Mutations in a nanobody directed at the Plus3 domain of C651.09c

A helical glutamate, met by consecutive residues of a nanobody's CDR2 loop, marks the modelled binding site on the Plus3 domain of the Schizosaccharomyces pombe RNA polymerase-associated protein C651.09c. All structures and outcomes here are computed, and none has been tested by experiment.

Target sequence: SANLYDLNAIRLGRKHVAEYMYHPIFESTVTGCFVRVKIGERDGQGVYRLCQVKGILESRKPYRVDGVLTKVSLECFHGRSKRVFDVNVLSNEPFSDHDFQRWHHQMMEDKLSMPSKNFVQRKLNDLRDMSK

Starting nanobody: QLQLVESGGGLVQAGGSMRLSCAASGTISGYFMGWHRQAPGKQRELVARIGNIQAFYDDSVKGRFTISRDNTKNTVYLQMNSLKVEDTAVYYCAAQDLVYYSKDISGIDYWGQGTQVTVSS

Numbering is sequential along each chain and follows no antibody scheme. The glutamate, target E27, initially hydrogen-bonds with binder N52, I53 and Q54 and touches F32 of CDR1, while CDR3 rests against target S28, K54 and F119. Each round mutates the best design so far, called the parent sequence.

1. N52→R in CDR2 is paired with G107→D in CDR3. N52 makes a backbone hydrogen bond to target E27, and G107 has no steady contact. The predicted effect is positive, and both mutations are kept. R52 retains the bond, lies against target L57 and forms a salt bridge with E75, while D107 pairs with target R122. Complementary charge plausibly helps, although neither mutation can be credited alone.

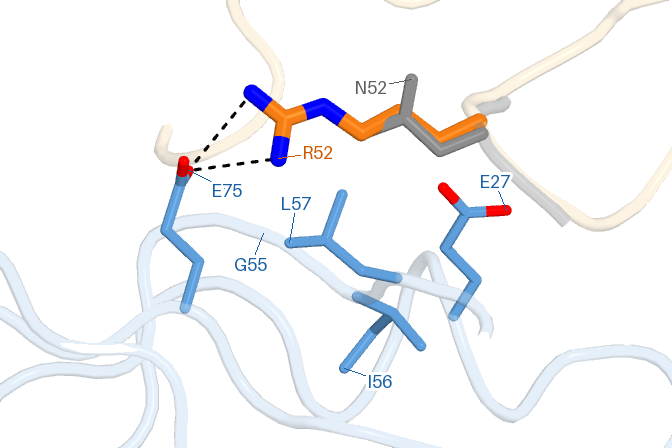
N52→R near target E27, L57 and E75, with the old side chain gray, the new one orange and target residues blue. Dashes in these pictures mark polar contacts in a single prediction; the description keeps to bonds found in a majority of the models.

2. V99→Y replaces a CDR3 valine that touches target K54 and F119. Predicted binding is weaker, so valine stays. The tyrosine meets target F77 instead and the nanobody shifts, gaining contacts with target I25 and T31 but separating binder I53 from target L57. With its present neighbours, the larger ring may fit only by displacing the binder.

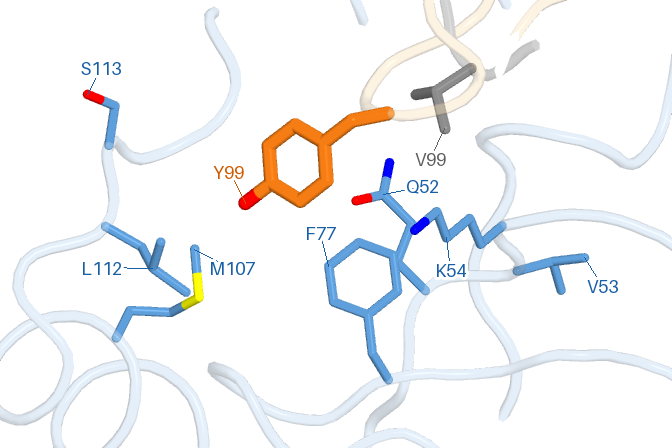
V99→Y with target Q52, K54, F77, M107 and L112.

3. I53→M alters a CDR2 residue that contacts target E27, I56 and L57. The mutation is predicted to improve binding slightly and enters the parent sequence. Methionine keeps the backbone bond to target E27 and the contacts with I56 and L57, trading packing against E27 for E58 and V72. Its longer, unbranched chain probably follows this partly hydrophobic surface a little better.

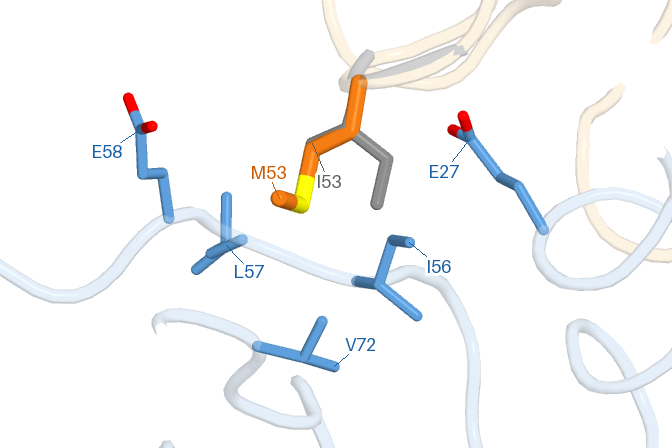
I53→M beside target I56, L57, E58 and V72.

4. R52→T removes the CDR2 arginine that engages target E27, L57 and E75. The predicted effect is strongly negative, and arginine is retained. Threonine hydrogen-bonds to target E27 and the I56 backbone, but the L57 contact and E75 salt bridge disappear, as does the bridge from binder D107 to target R122. The penalty may reflect these combined losses across both loops more than any single one.

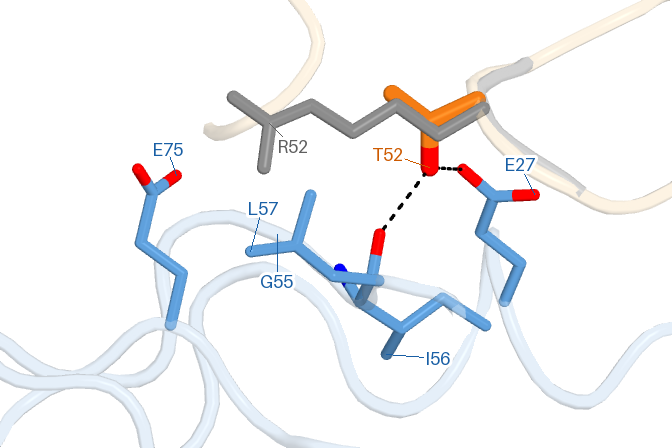
R52→T among target E27, I56, L57 and E75.

5. L98→S and Y100→G both shorten CDR3 side chains. L98 only grazes the target, whereas Y100 lies against target F119 and makes a backbone hydrogen bond to R122. Predicted binding is slightly stronger, and both are carried forward. Neither new residue makes much contact, but the nanobody settles differently: binder F32 reaches target T31 and binder Q54 reaches target P24, while packing against target E58 and F119 is lost. Any benefit seems indirect, perhaps because a slimmer loop lets the other loops seat better.

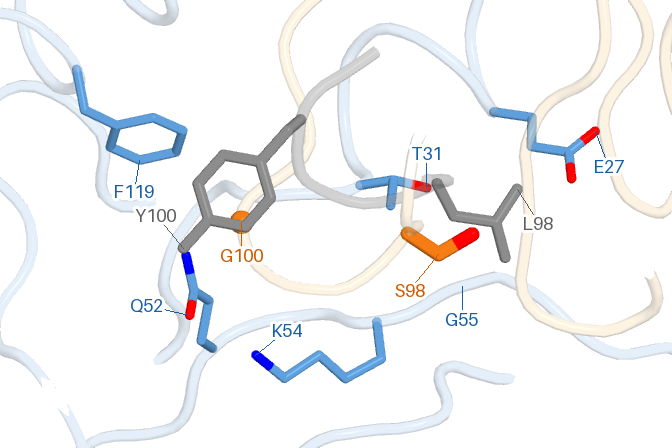
L98→S and Y100→G with target T31, Q52, K54 and F119.

6. Q54→R changes the CDR2 glutamine that hydrogen-bonds to the target backbone at H23, P24, F26 and E27. This is predicted to impair binding severely and is dropped. Arginine keeps a backbone bond to target E27 and reaches I56 and the M21 backbone, but the glutamine's network is gone. An amide both donates and accepts hydrogen bonds, and the longer, donor-only arginine probably cannot match its geometry.

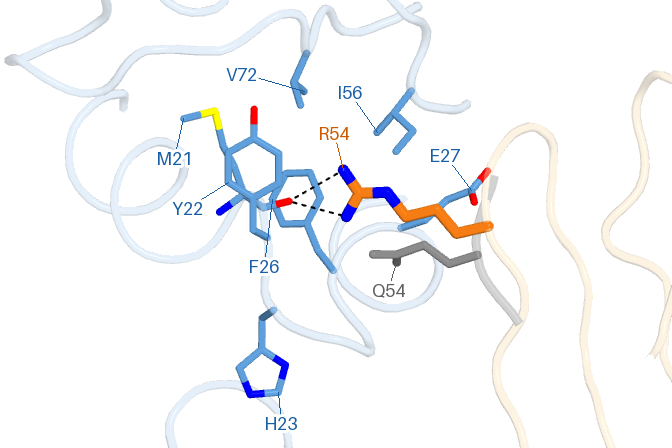
Q54→R near target M21, H23, F26, E27 and I56.

7. G100→R places a long, charged side chain in CDR3 where glycine merely brushes target Q52 and F119. Predicted binding is much weaker, and glycine remains. Arginine finds no firm partner, and despite some gains elsewhere, binder Q54 leaves target P24 and binder Y101 leaves target T31. An unpaired charge near a basic stretch of the target, or lost loop flexibility, could be responsible.

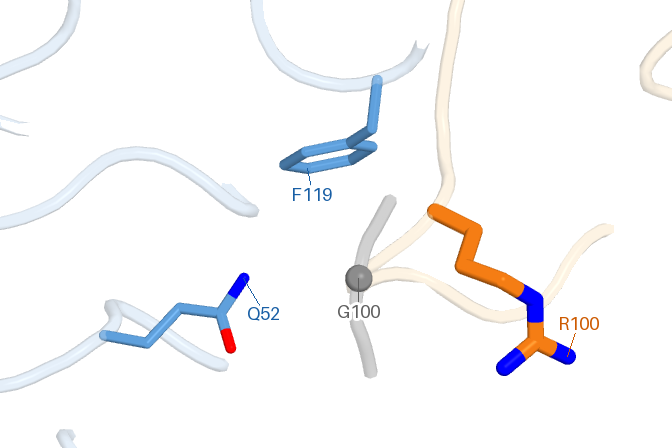
G100→R with target Q52 and F119.

8. R52→W substitutes an aromatic ring for the CDR2 arginine lying on target L57 and paired with E75. The mutation is predicted to diminish binding greatly, leaving the parent sequence unchanged. Tryptophan spreads along the target strand from K54 to L57 without the salt bridge, and binder Q54 loses target P24. Broader packing does not compensate, possibly because the rigid ring disturbs the seating of CDR2.

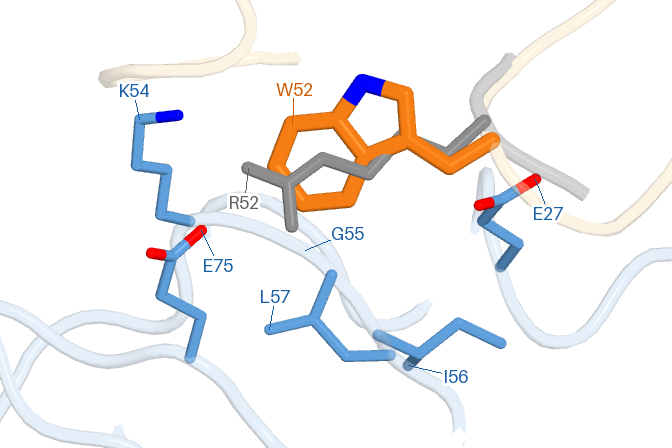
R52→W against target K54, G55, I56, L57 and E75.

9. S98→L restores the original CDR3 leucine where serine lightly touches target T31 and K54. The predicted effect is negative, so serine is kept. Leucine makes no firmer contact, and the interactions gained with target T31 and P24 in round 5 give way to the earlier ones with E58 and F119. This suggests that the small residue helps through the placement of other binder residues.

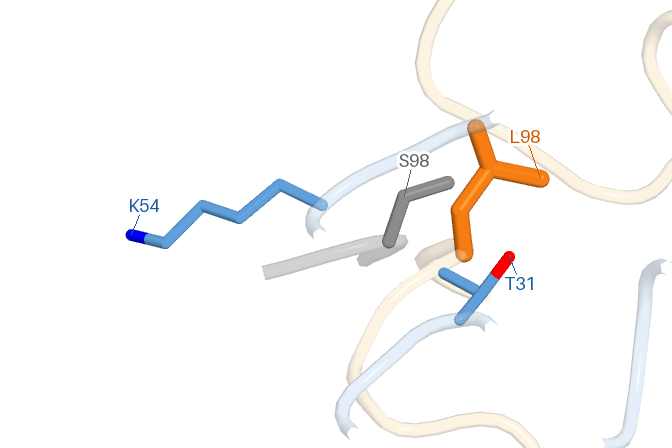
S98→L beside target T31 and K54.

10. R52→N and G100→Y return a CDR2 and a CDR3 position to their starting residues. R52 engages target E27, L57 and E75, while G100 scarcely meets the target. Together they are predicted to impair binding, and neither is adopted. Asparagine lacks the E75 bridge, tyrosine regains target F119 and R122, and the shifted nanobody loses contacts at target T31 and P24. The shift may matter, but the mutations' shares cannot be separated.

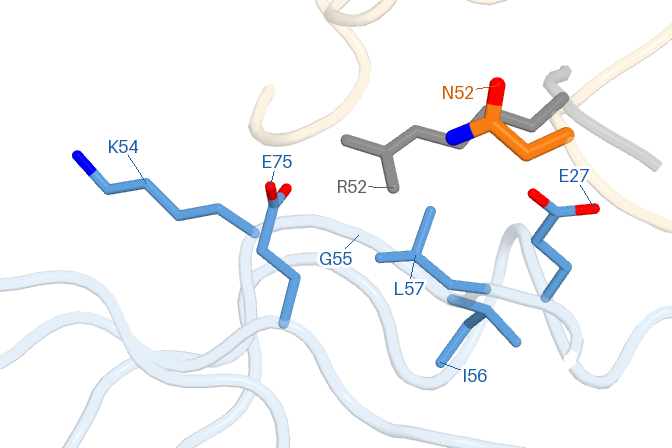
R52→N with target E27, K54, L57 and E75.

11. R52→N is now combined with S98→L, replacing the partner of target E75 and a serine that skims target T31 and K54. Predicted binding is far weaker, and the pair is discarded. The salt bridge is absent, leucine remains peripheral, and the nanobody again moves, losing contacts at target T31 and P24. Since S98→L alone costs less, arginine appears useful in this background.

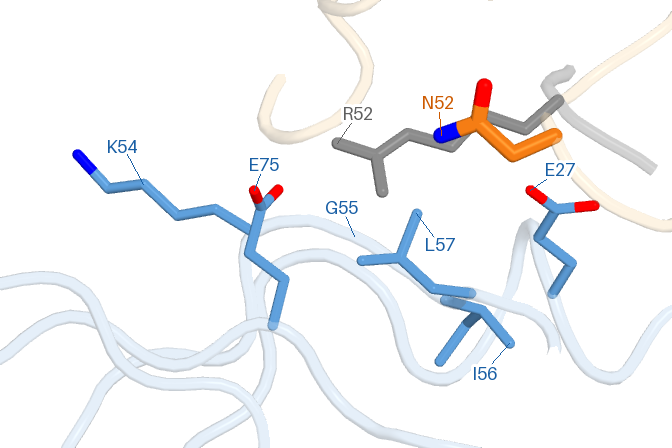
R52→N near target E27, I56, L57 and E75.

12. R52→Y in CDR2 and D107→W in CDR3 replace the residues that form salt bridges with target E75 and R122, respectively. The predicted effect is sharply negative, and the parent sequence stands. The nanobody cannot be placed reliably on the target, so no new contacts can be described. Added bulk and lost charge pairing are both possible causes.

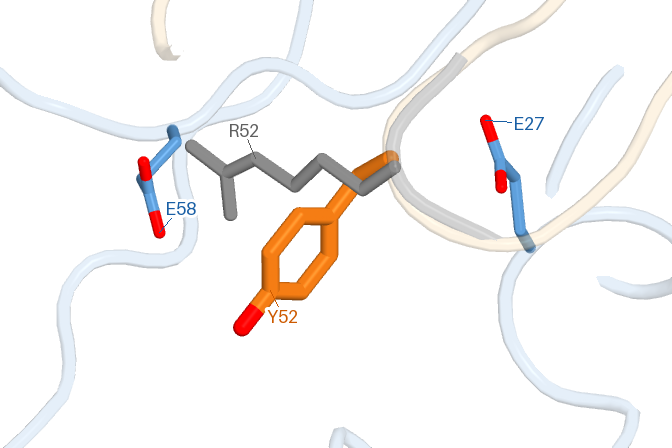
R52→Y near target E27 and E58, with the old binder superimposed on the new pose.

13. D104→Q neutralizes a CDR3 aspartate resting against target R122. The change is predicted to diminish binding substantially and is not kept. Glutamine still touches R122, while binder Y101 gains a backbone bond to target K123 and binder Q54 loses target P24. These contacts hardly explain so large an effect, though weaker attraction to the basic R122 and K123 may contribute.

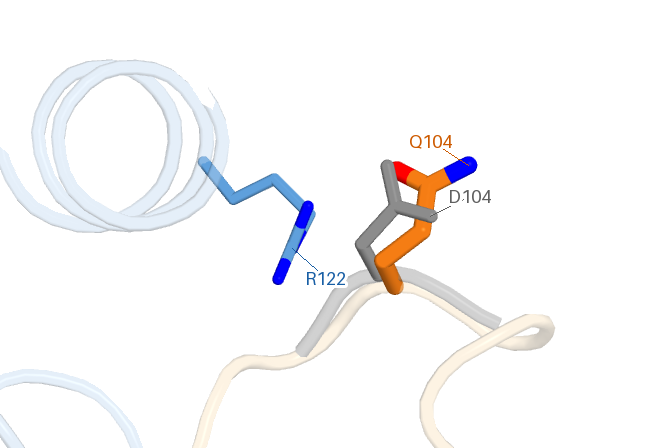
D104→Q beside target R122.

14. V99→Y is tried again in CDR3, where valine now contacts only target K54. It is predicted to boost binding slightly and joins the parent sequence. Tyrosine meets target F77 as in round 2, but this time the nanobody stays in place. The binder has since acquired M53, S98 and G100, and the smaller flanking residues plausibly leave room for the aromatic contact.

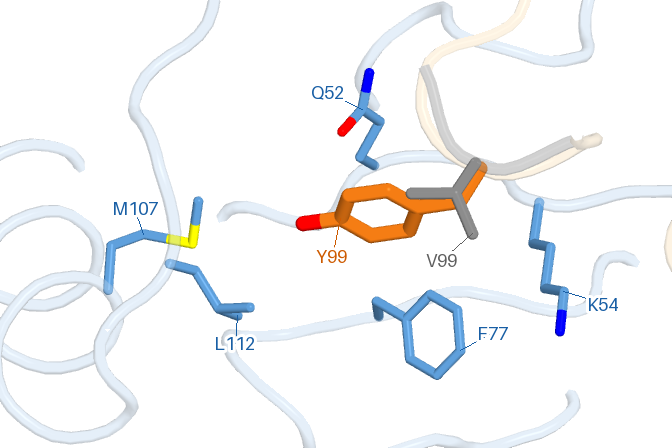
V99→Y among target K54, F77, M107 and L112.

15. R52→N is made alone. The CDR2 arginine bonds with target E27 and I56, touches L57 and pairs with E75, but also lies close to the positively charged K54. Predicted binding is essentially unchanged, and arginine stays. Asparagine preserves the hydrogen bonds, and binder M53 regains target E58. Relief of charge repulsion may offset the lost salt bridge in this setting.

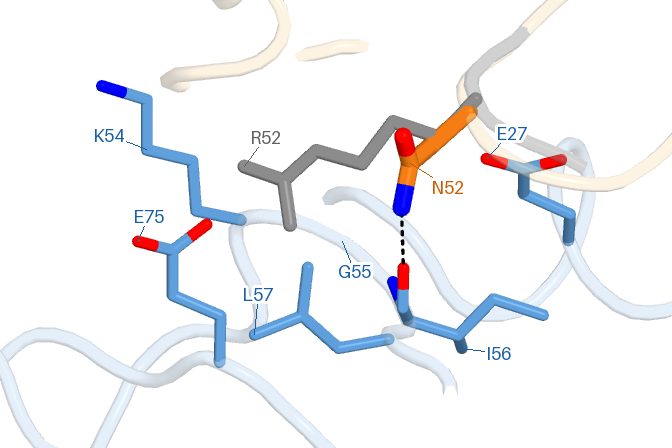
R52→N alongside target E27, K54, I56 and E75.

16. Q54→N shortens the CDR2 amide that bonds to the target backbone at H23, F26 and E27 and touches P24. The predicted effect is negative, and glutamine is retained. Asparagine keeps only its backbone bond and packing with target E27, and binder S98 slips away from target K54. The shorter side chain probably cannot reach the same backbone groups.

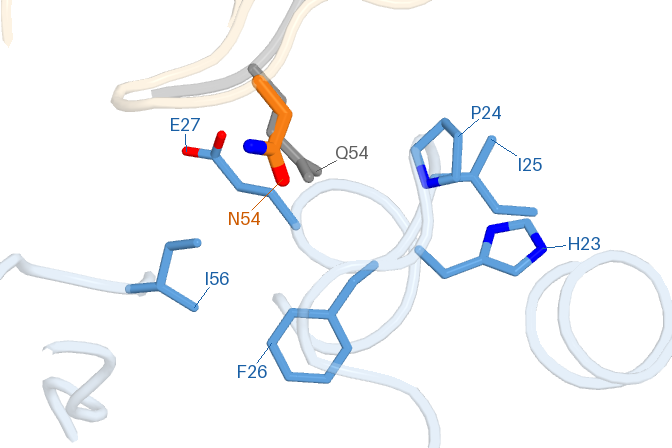
Q54→N with target H23, P24, F26 and E27.

The best design is that of round 14, carrying N52→R, I53→M, L98→S, V99→Y, Y100→G and G107→D. Its interface is modelled with confidence, and its predicted binding is much stronger than that of the starting nanobody.

Final sequence: QLQLVESGGGLVQAGGSMRLSCAASGTISGYFMGWHRQAPGKQRELVARIGRMQAFYDDSVKGRFTISRDNTKNTVYLQMNSLKVEDTAVYYCAAQDSYGYSKDISDIDYWGQGTQVTVSS

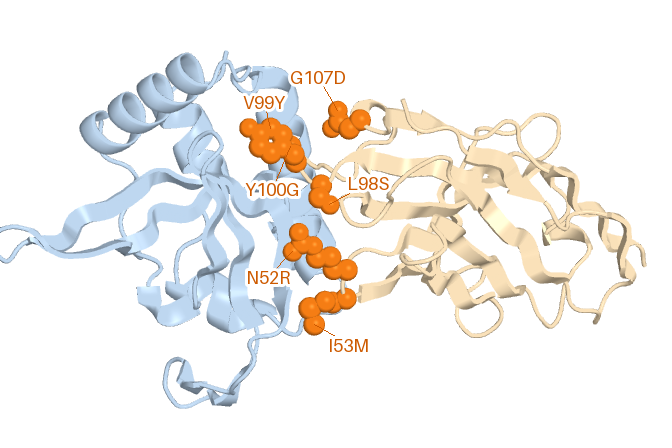
The final complex, with the target pale blue, the binder pale orange and side chains that differ from the start as orange spheres.

The predictions favor a binder whose CDR2 backbone holds target E27, with glutamine at position 54 to reach the nearby target backbone and a flexible hydrophobic residue, methionine, at 53 against target I56 and L57. Position 52 suits arginine facing target E75, although asparagine does about as well in the final background. Binder F32, F56 and Y101 cover the target surface from I25 to T31, and binder K103 pairs with target D129, but these positions are not varied.

In CDR3, the predictions favor aspartate near target R122, at position 104 and possibly at 107, which is never mutated alone. They also favor serine at 98 and glycine at 100, and in that setting tyrosine at 99 adds a little against target F77. The substitutions to avoid are threonine or tryptophan at 52, aromatic residues at 52 and 107 together, arginine or asparagine at 54, leucine at 98 when 100 is glycine, arginine at 100 and glutamine at 104.